# Redesigning a nanobody against YffB

The target was protein YffB, from Pseudomonadota: MIKLVGLKNCDTCRKAKKWLEAEGFTYAFHDVRGDGLSAEDVSGWAAKLGWEALLNHRGTTWRGLSEEQKADVDEAKAIALIVESPALMKRPVFVSGNEVILGFKQDQMDALHALK

The starting nanobody, numbered sequentially along its chain like the target, was: QVQLQESGGGLVEAGGSLRLSCLGSGLLSSFPFVGWFRQAPGKEREFVASIFSANGRTNYADSVKGRFTISRDNAKNTVYLQMSSLKPEDTAVYYCAGFLRTGSAVWGQGTQVTVSS

Every structure and every verdict on binding here came from computation, and none from experiment.

## Round 1: Ser104His

We begin in the binder's CDR3, where Ser104His left the ranking about where it was. Serine had only grazed the target's Asp107 and Gln108, and histidine did the same. The larger ring found no new partner, so the serine stayed.

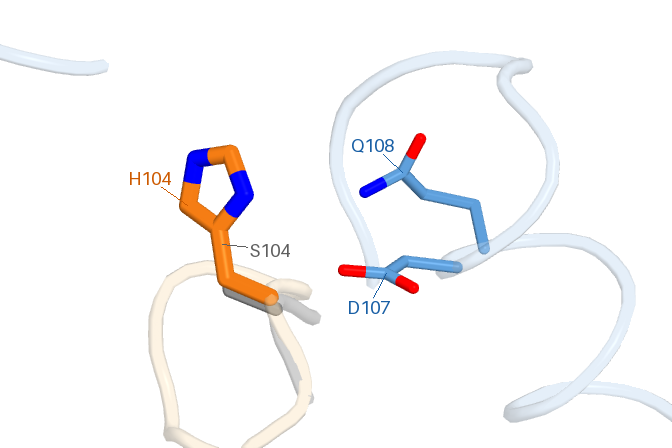
Ser104His beside Asp107 and Gln108, with the old side chain gray, the new one orange and target residues blue, as in all the close-ups. Only one of the repeated predictions is pictured each time, with dashes for its possible hydrogen bonds; the text goes by what most predictions agree on, which may be fewer bonds.

## Round 2: Ser50Leu

With Ser50Leu, in CDR2, predicted affinity fell sharply. The serine had rested against the target's Ala114 and hydrogen-bonded to its backbone. Leucine cannot make that bond with its side chain, and its forked end may have fitted poorly. No reliable bound structure emerged to check that idea, and the replacement was dropped.

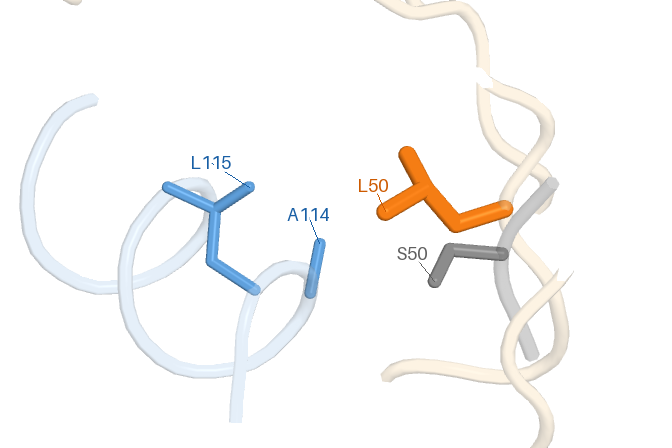
Ser50Leu, shown with the target's Ala114 and Leu115.

## Round 3: Pro32Asn

Pro32Asn, in CDR1, ranked higher. Proline had hardly reached Glu99, on a target strand, whereas asparagine formed a hydrogen bond with it. An amide is a natural donor for a carboxylate, which probably explains the predicted gain. Although the binder's Asn59 lost its bond to the backbone of the target's Lys116, this became the best design so far.

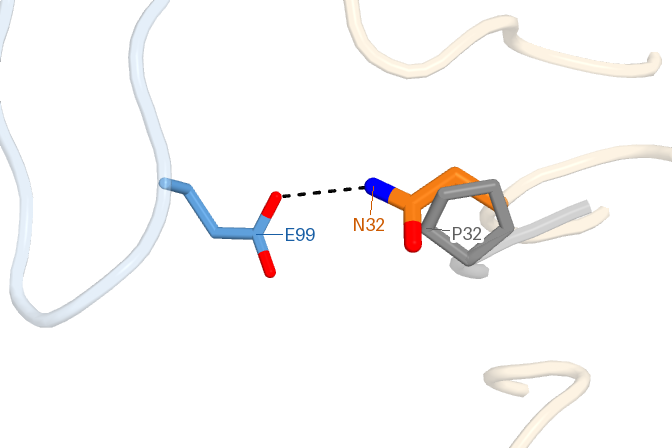
Pro32Asn, shown with the target's Glu99.

## Round 4: Thr102Ser

Next came Thr102Ser, in CDR3, and predicted affinity rose again. Threonine had leaned on the target's Leu49. With serine, that contact gave way to a hydrogen bond between the binder's backbone and that of the target's Leu102. Removing a methyl group may have let the loop settle against the strand. Ser102 was carried forward.

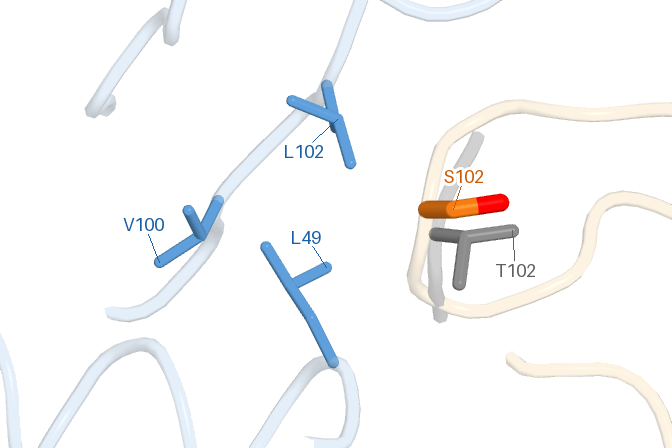
Thr102Ser, shown with the target's Leu49, Val100 and Leu102.

## Round 5: Ser104Lys

Ser104Lys brought a predicted loss. You might expect a lysine to pair with the target's nearby Asp107, but like the serine it merely brushed that residue and Gln108. The contacts did not explain the drop, and serine was kept.

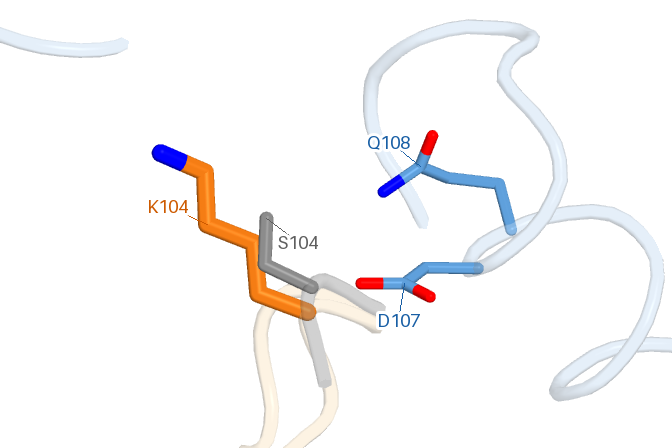
Ser104Lys, shown with the target's Asp107 and Gln108.

## Round 6: Arg101Asn

Arg101Asn, also in CDR3, ranked about level with the best design so far. Arginine had made a salt bridge with the target's Glu99 and a hydrogen bond to the backbone of Asn98, but it also lay against Lys48, another positive charge. Asparagine only skimmed Lys48, Leu49, Val100 and Ile101. Lost attraction and relieved repulsion may have cancelled, and the arginine remained.

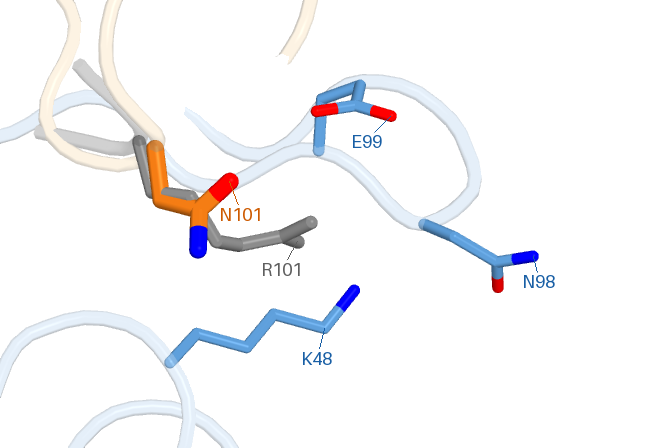
Arg101Asn, shown with the target's Lys48, Asn98 and Glu99.

## Round 7: Ser102Asn and Ser104Val

Together, the CDR3 replacements Ser102Asn and Ser104Val ranked lower. Asn102 lacked the backbone bond to the target's Leu102 and made only faint contact with Leu49. Val104 still grazed the target's Asp107, but no longer Gln108. The missing bond is a plausible cause, though the effects of the two replacements could not be separated. Neither was kept.

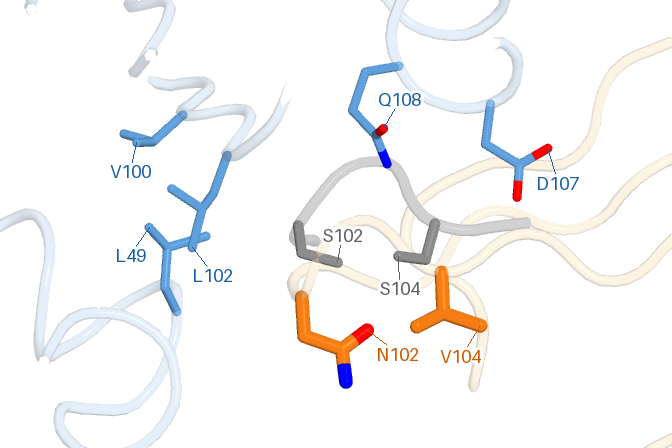
Ser102Asn and Ser104Val, shown with the target's Leu49, Val100, Leu102, Asp107 and Gln108.

## Round 8: Gly103Trp

Gly103Trp produced a large predicted loss. In the best design so far, this CDR3 glycine lay in light contact with the target's Ile101, Asp107, Gln108 and Ala111. With tryptophan, the complex could not be modelled with confidence. The loop probably needed either the space or the backbone freedom that glycine gave it.

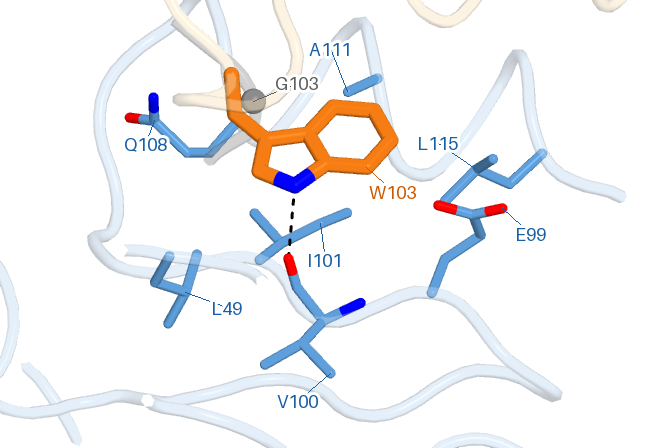
Gly103Trp, shown with the target's Leu49, Glu99, Val100, Ile101, Gln108, Ala111 and Leu115.

## Round 9: Gly103Ala

What about Gly103Ala? Predicted affinity fell here too, though less steeply. The added methyl group settled against the target's Ile101, but next door the binder's Ser102 lost its backbone bond to the target's Leu102. Even a small side chain seemed to shift the loop, at a cost the new contact did not repay. Glycine stayed.

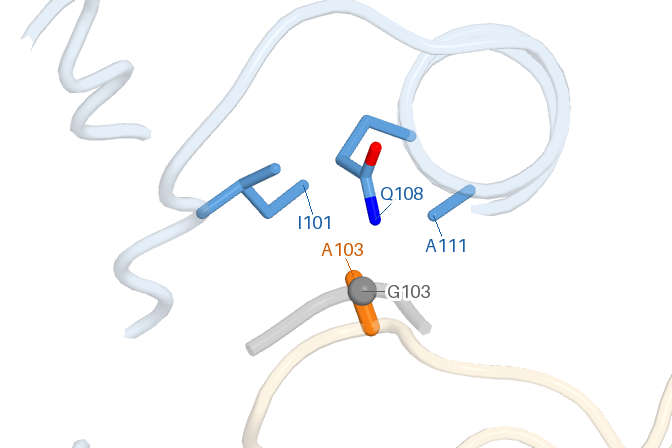
Gly103Ala, shown with the target's Ile101, Gln108 and Ala111.

## Round 10: Arg101Ser

Arg101Ser ranked far lower. Serine exchanged the arginine's contacts, including the salt bridge to the target's Glu99, for a hydrogen bond to the backbone of Lys48. Remember, though, that asparagine had given up the same salt bridge at no evident cost. Serine may have been too small or may have drawn the loop out of place, but the contacts left this unsettled. It was discarded.

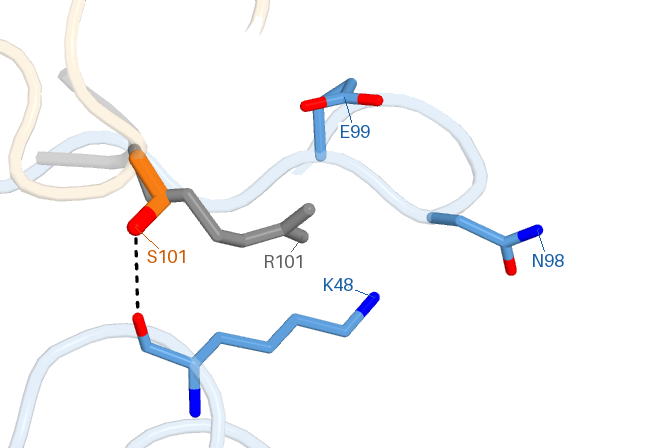
Arg101Ser, shown with the target's Lys48, Asn98 and Glu99.

## Round 11: Ser50Ile

Back in CDR2, Ser50Ile gave a predicted gain. Isoleucine replaced the serine's hydrogen bond to the backbone of the target's Ala114 with nonpolar packing on that residue, and the binder's Asn59 recovered its bond to the backbone of Lys116.

Compare that with leucine, which had fared so badly here. Isoleucine branches closer to the backbone, so shape may have mattered more than hydrophobicity, although leucine was tried before positions 32 and 102 had changed. Ile50 joined the best design so far.

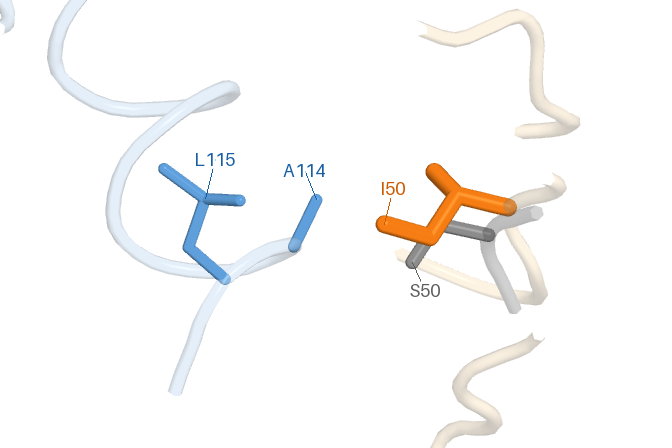
Ser50Ile, shown with the target's Ala114 and Leu115.

## Round 12: Phe99Tyr

Predicted affinity dropped steeply with Phe99Tyr, in CDR3. The phenylalanine had lain against Asp110 and Ala111 on a target helix, and the tyrosine variant yielded no trustworthy complex. The only difference was a hydroxyl group, which perhaps had neither room nor a bonding partner. Phenylalanine was retained.

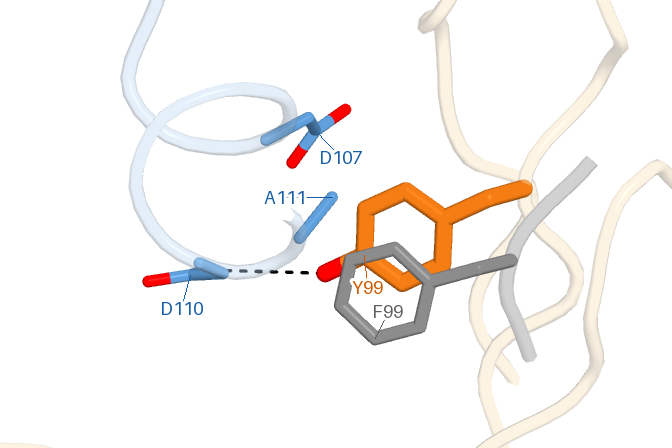
Phe99Tyr, shown with the target's Asp107, Asp110 and Ala111.

## Round 13: Phe33Met

Phe33Met, in CDR1, also ranked much lower. The ring had covered the target's Ala111, Ala114 and Leu115, while methionine kept Ala111 and Leu115 but lost Ala114. A new contact between the binder's Phe52 and the target's Glu99 did not compensate. This nonpolar patch apparently suited a broad, rigid ring better than a flexible chain, and Phe33 stayed.

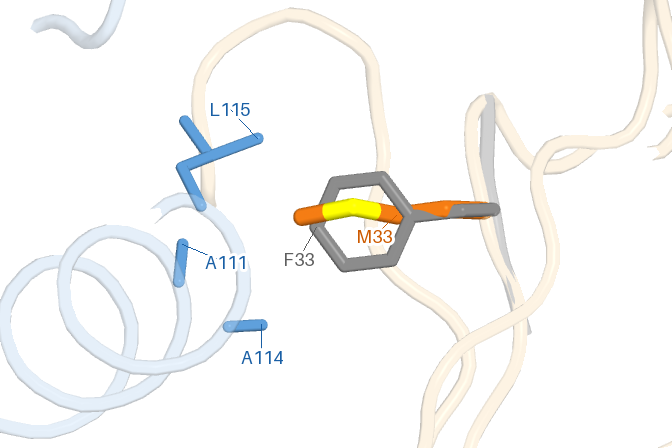
Phe33Met, shown with the target's Ala111, Ala114 and Leu115.

## Round 14: Arg101His

Arg101His made no real difference to the ranking. By now the modelled arginine had lost its salt bridge and only skimmed the target's Lys48, Leu49, Val100 and Ile101. Histidine touched the same residues just as lightly, so there seemed little to lose or gain. The best design so far was unchanged.

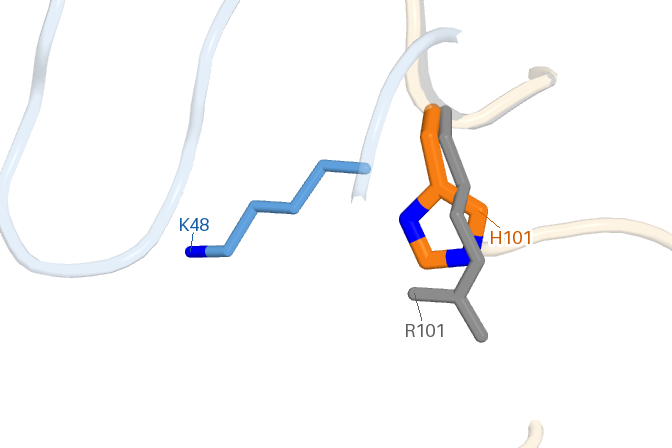
Arg101His, shown with the target's Lys48.

## Round 15: Ser102Glu

With Ser102Glu, predicted affinity held roughly steady. Glutamate preserved the backbone bond to the target's Leu102 and added packing on Leu49, while the binder's Phe52 came up against the target's Glu99. Those additions brought no net benefit, which suggests that the backbone bond counted for more than the side chain's reach. Serine was kept.

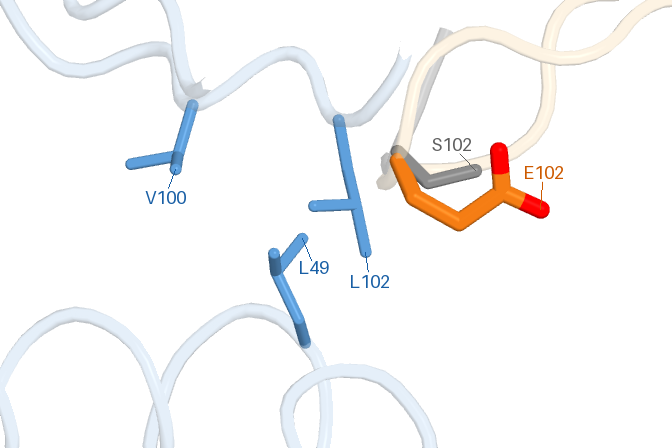
Ser102Glu, shown with the target's Leu49, Val100 and Leu102.

## Round 16: Arg101His and Ser104Asp

The combination of Arg101His and Ser104Asp ranked higher. His101 remained a light contact, now also brushing the target's Glu99, and the binder's Phe52 packed against that glutamate. Ser104 had by this stage acquired a hydrogen bond to the target's Gln108, and Asp104 also bonded to it, despite sitting near the like charge of Asp107.

Histidine alone had been neutral, which points to the aspartate or to the pairing, but aspartate was never tried by itself. A carboxylate may be a better acceptor for the glutamine's amide. Both replacements were carried forward.

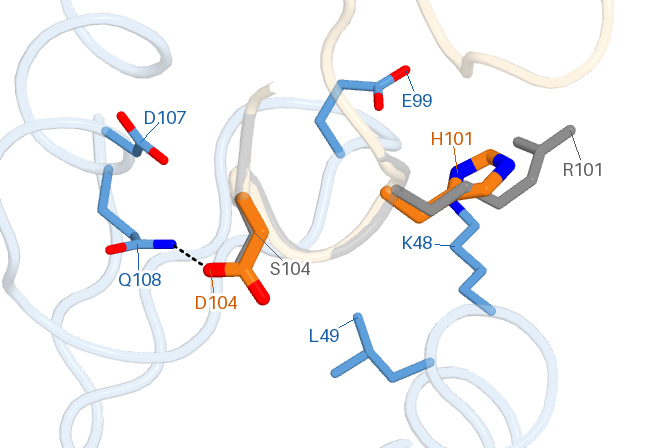
Arg101His and Ser104Asp, shown with the target's Lys48, Leu49, Glu99, Asp107 and Gln108.

## Round 17: Leu28Ile and Phe33Ala

In CDR1, Leu28Ile with Phe33Ala led to a large predicted loss, and no dependable bound structure was found. Leu28 had made no lasting contact with the target, whereas Phe33 had covered its Ala111, Ala114 and Leu115. Given the methionine result, removal of the ring is the likelier cause, though an effect of Ile28 on the loop cannot be excluded. Both were dropped.

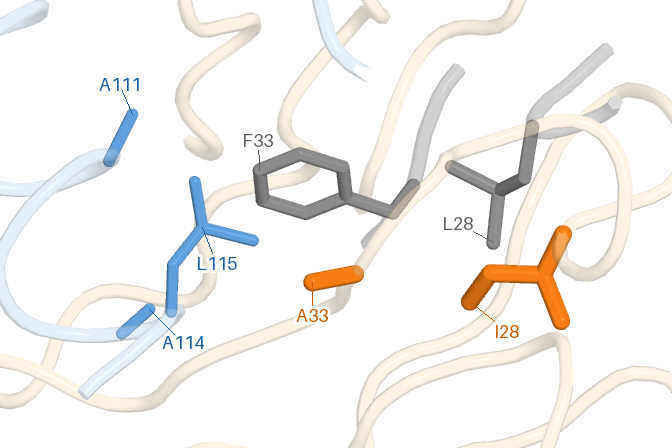
Leu28Ile and Phe33Ala, shown with the target's Ala111, Ala114 and Leu115.

## Round 18: Phe99Asp

Phe99Asp ranked far below the best design so far, with no convincing placement on the target. It removed the ring that had rested on the target's Asp110 and Ala111, and would have put a negative charge beside Asp110. Taken with the tyrosine result, this suggested that the site needed a wholly nonpolar side chain of the right size. Phe99 stayed.

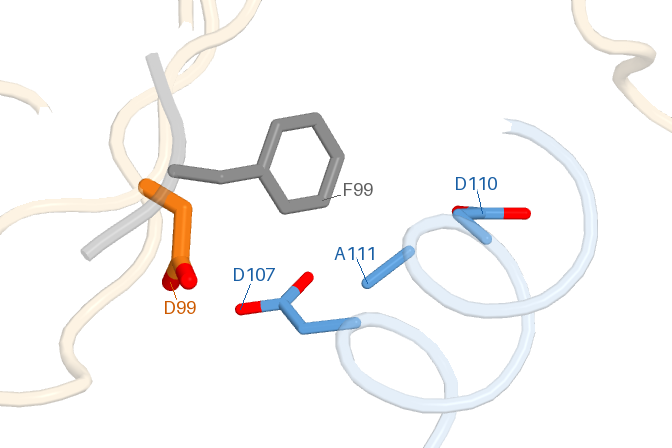
Phe99Asp laid onto the earlier design's pose, shown with the target's Asp107, Asp110 and Ala111.

## Round 19: Arg57Glu and Ser102Tyr

When Arg57Glu in CDR2 was paired with Ser102Tyr in CDR3, predicted affinity fell. Arg57 had lightly touched the target's Glu99, and Glu57 made no steady contact. Tyr102 kept the backbone bond to the target's Leu102 and packed on Leu49, while the binder's Gly103 gained a backbone bond to the target's Gln108. Repulsion between the glutamates or the tyrosine's bulk could have outweighed those contacts, but neither was tested alone. The pair was discarded.

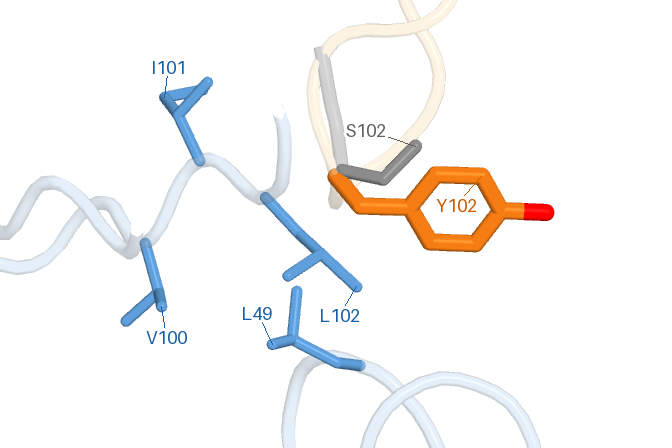
Ser102Tyr, shown with the target's Leu49, Val100, Ile101 and Leu102.

## What this target wants from a binder

The best design overall came from round 16 and carried Pro32Asn, Ser50Ile, Arg101His, Thr102Ser and Ser104Asp. It ranked far higher than the starting nanobody, and its interface was predicted with confidence.

Its sequence was: QVQLQESGGGLVEAGGSLRLSCLGSGLLSSFNFVGWFRQAPGKEREFVAIIFSANGRTNYADSVKGRFTISRDNAKNTVYLQMSSLKPEDTAVYYCAGFLHSGDAVWGQGTQVTVSS

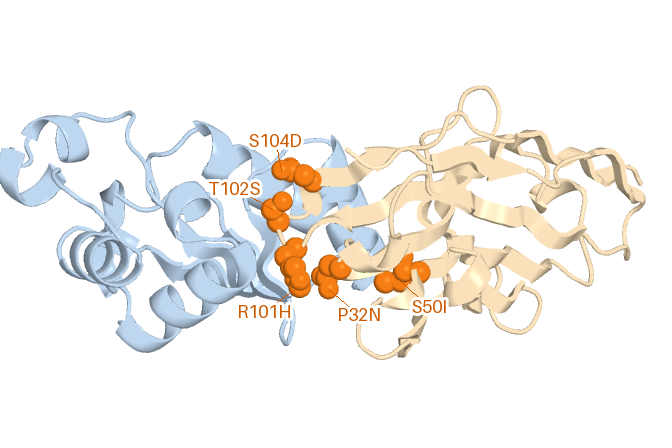
The final complex, with the target pale blue, the binder pale orange and the side chains that differ from the start as orange spheres.

So what did the predictions favor? Above all, they favored nonpolar cover for the target helix running from Asp107 to Leu115. The binder's Phe33 lay over Ala111, Ala114 and Leu115, its Phe99 over Asp110 and Ala111, and its Ile50 against Ala114. Other binder residues, never varied, completed that surface: Phe47 on His113 and Ala114, Phe52 on Leu115 and Glu99, and Phe37 and Trp107 on Asp110.

Around this core, the predictions favored well-placed polar partners. The binder's Asn32 bonded to the target's Glu99, and Asp104, which arrived together with His101, bonded to Gln108. From the start, the binder's Arg45 had paired with Asp110, and Trp107 and the backbone of Ala105 with Asp107, while Asn59 reached the backbone at the end of the target chain. In CDR3, serine or glutamate at 102 beside glycine at 103 allowed the backbone bond to the target's Leu102, and position 101 tolerated arginine, asparagine or histidine.

The predictions argued against replacing Phe33 or Phe99, adding a side chain at 103, or using leucine at 50, serine at 101 or lysine at 104. Extra contacts and a nearby opposite charge were no assurance of a predicted gain; a close fit to the helix and an undisturbed CDR3 backbone appeared to matter more.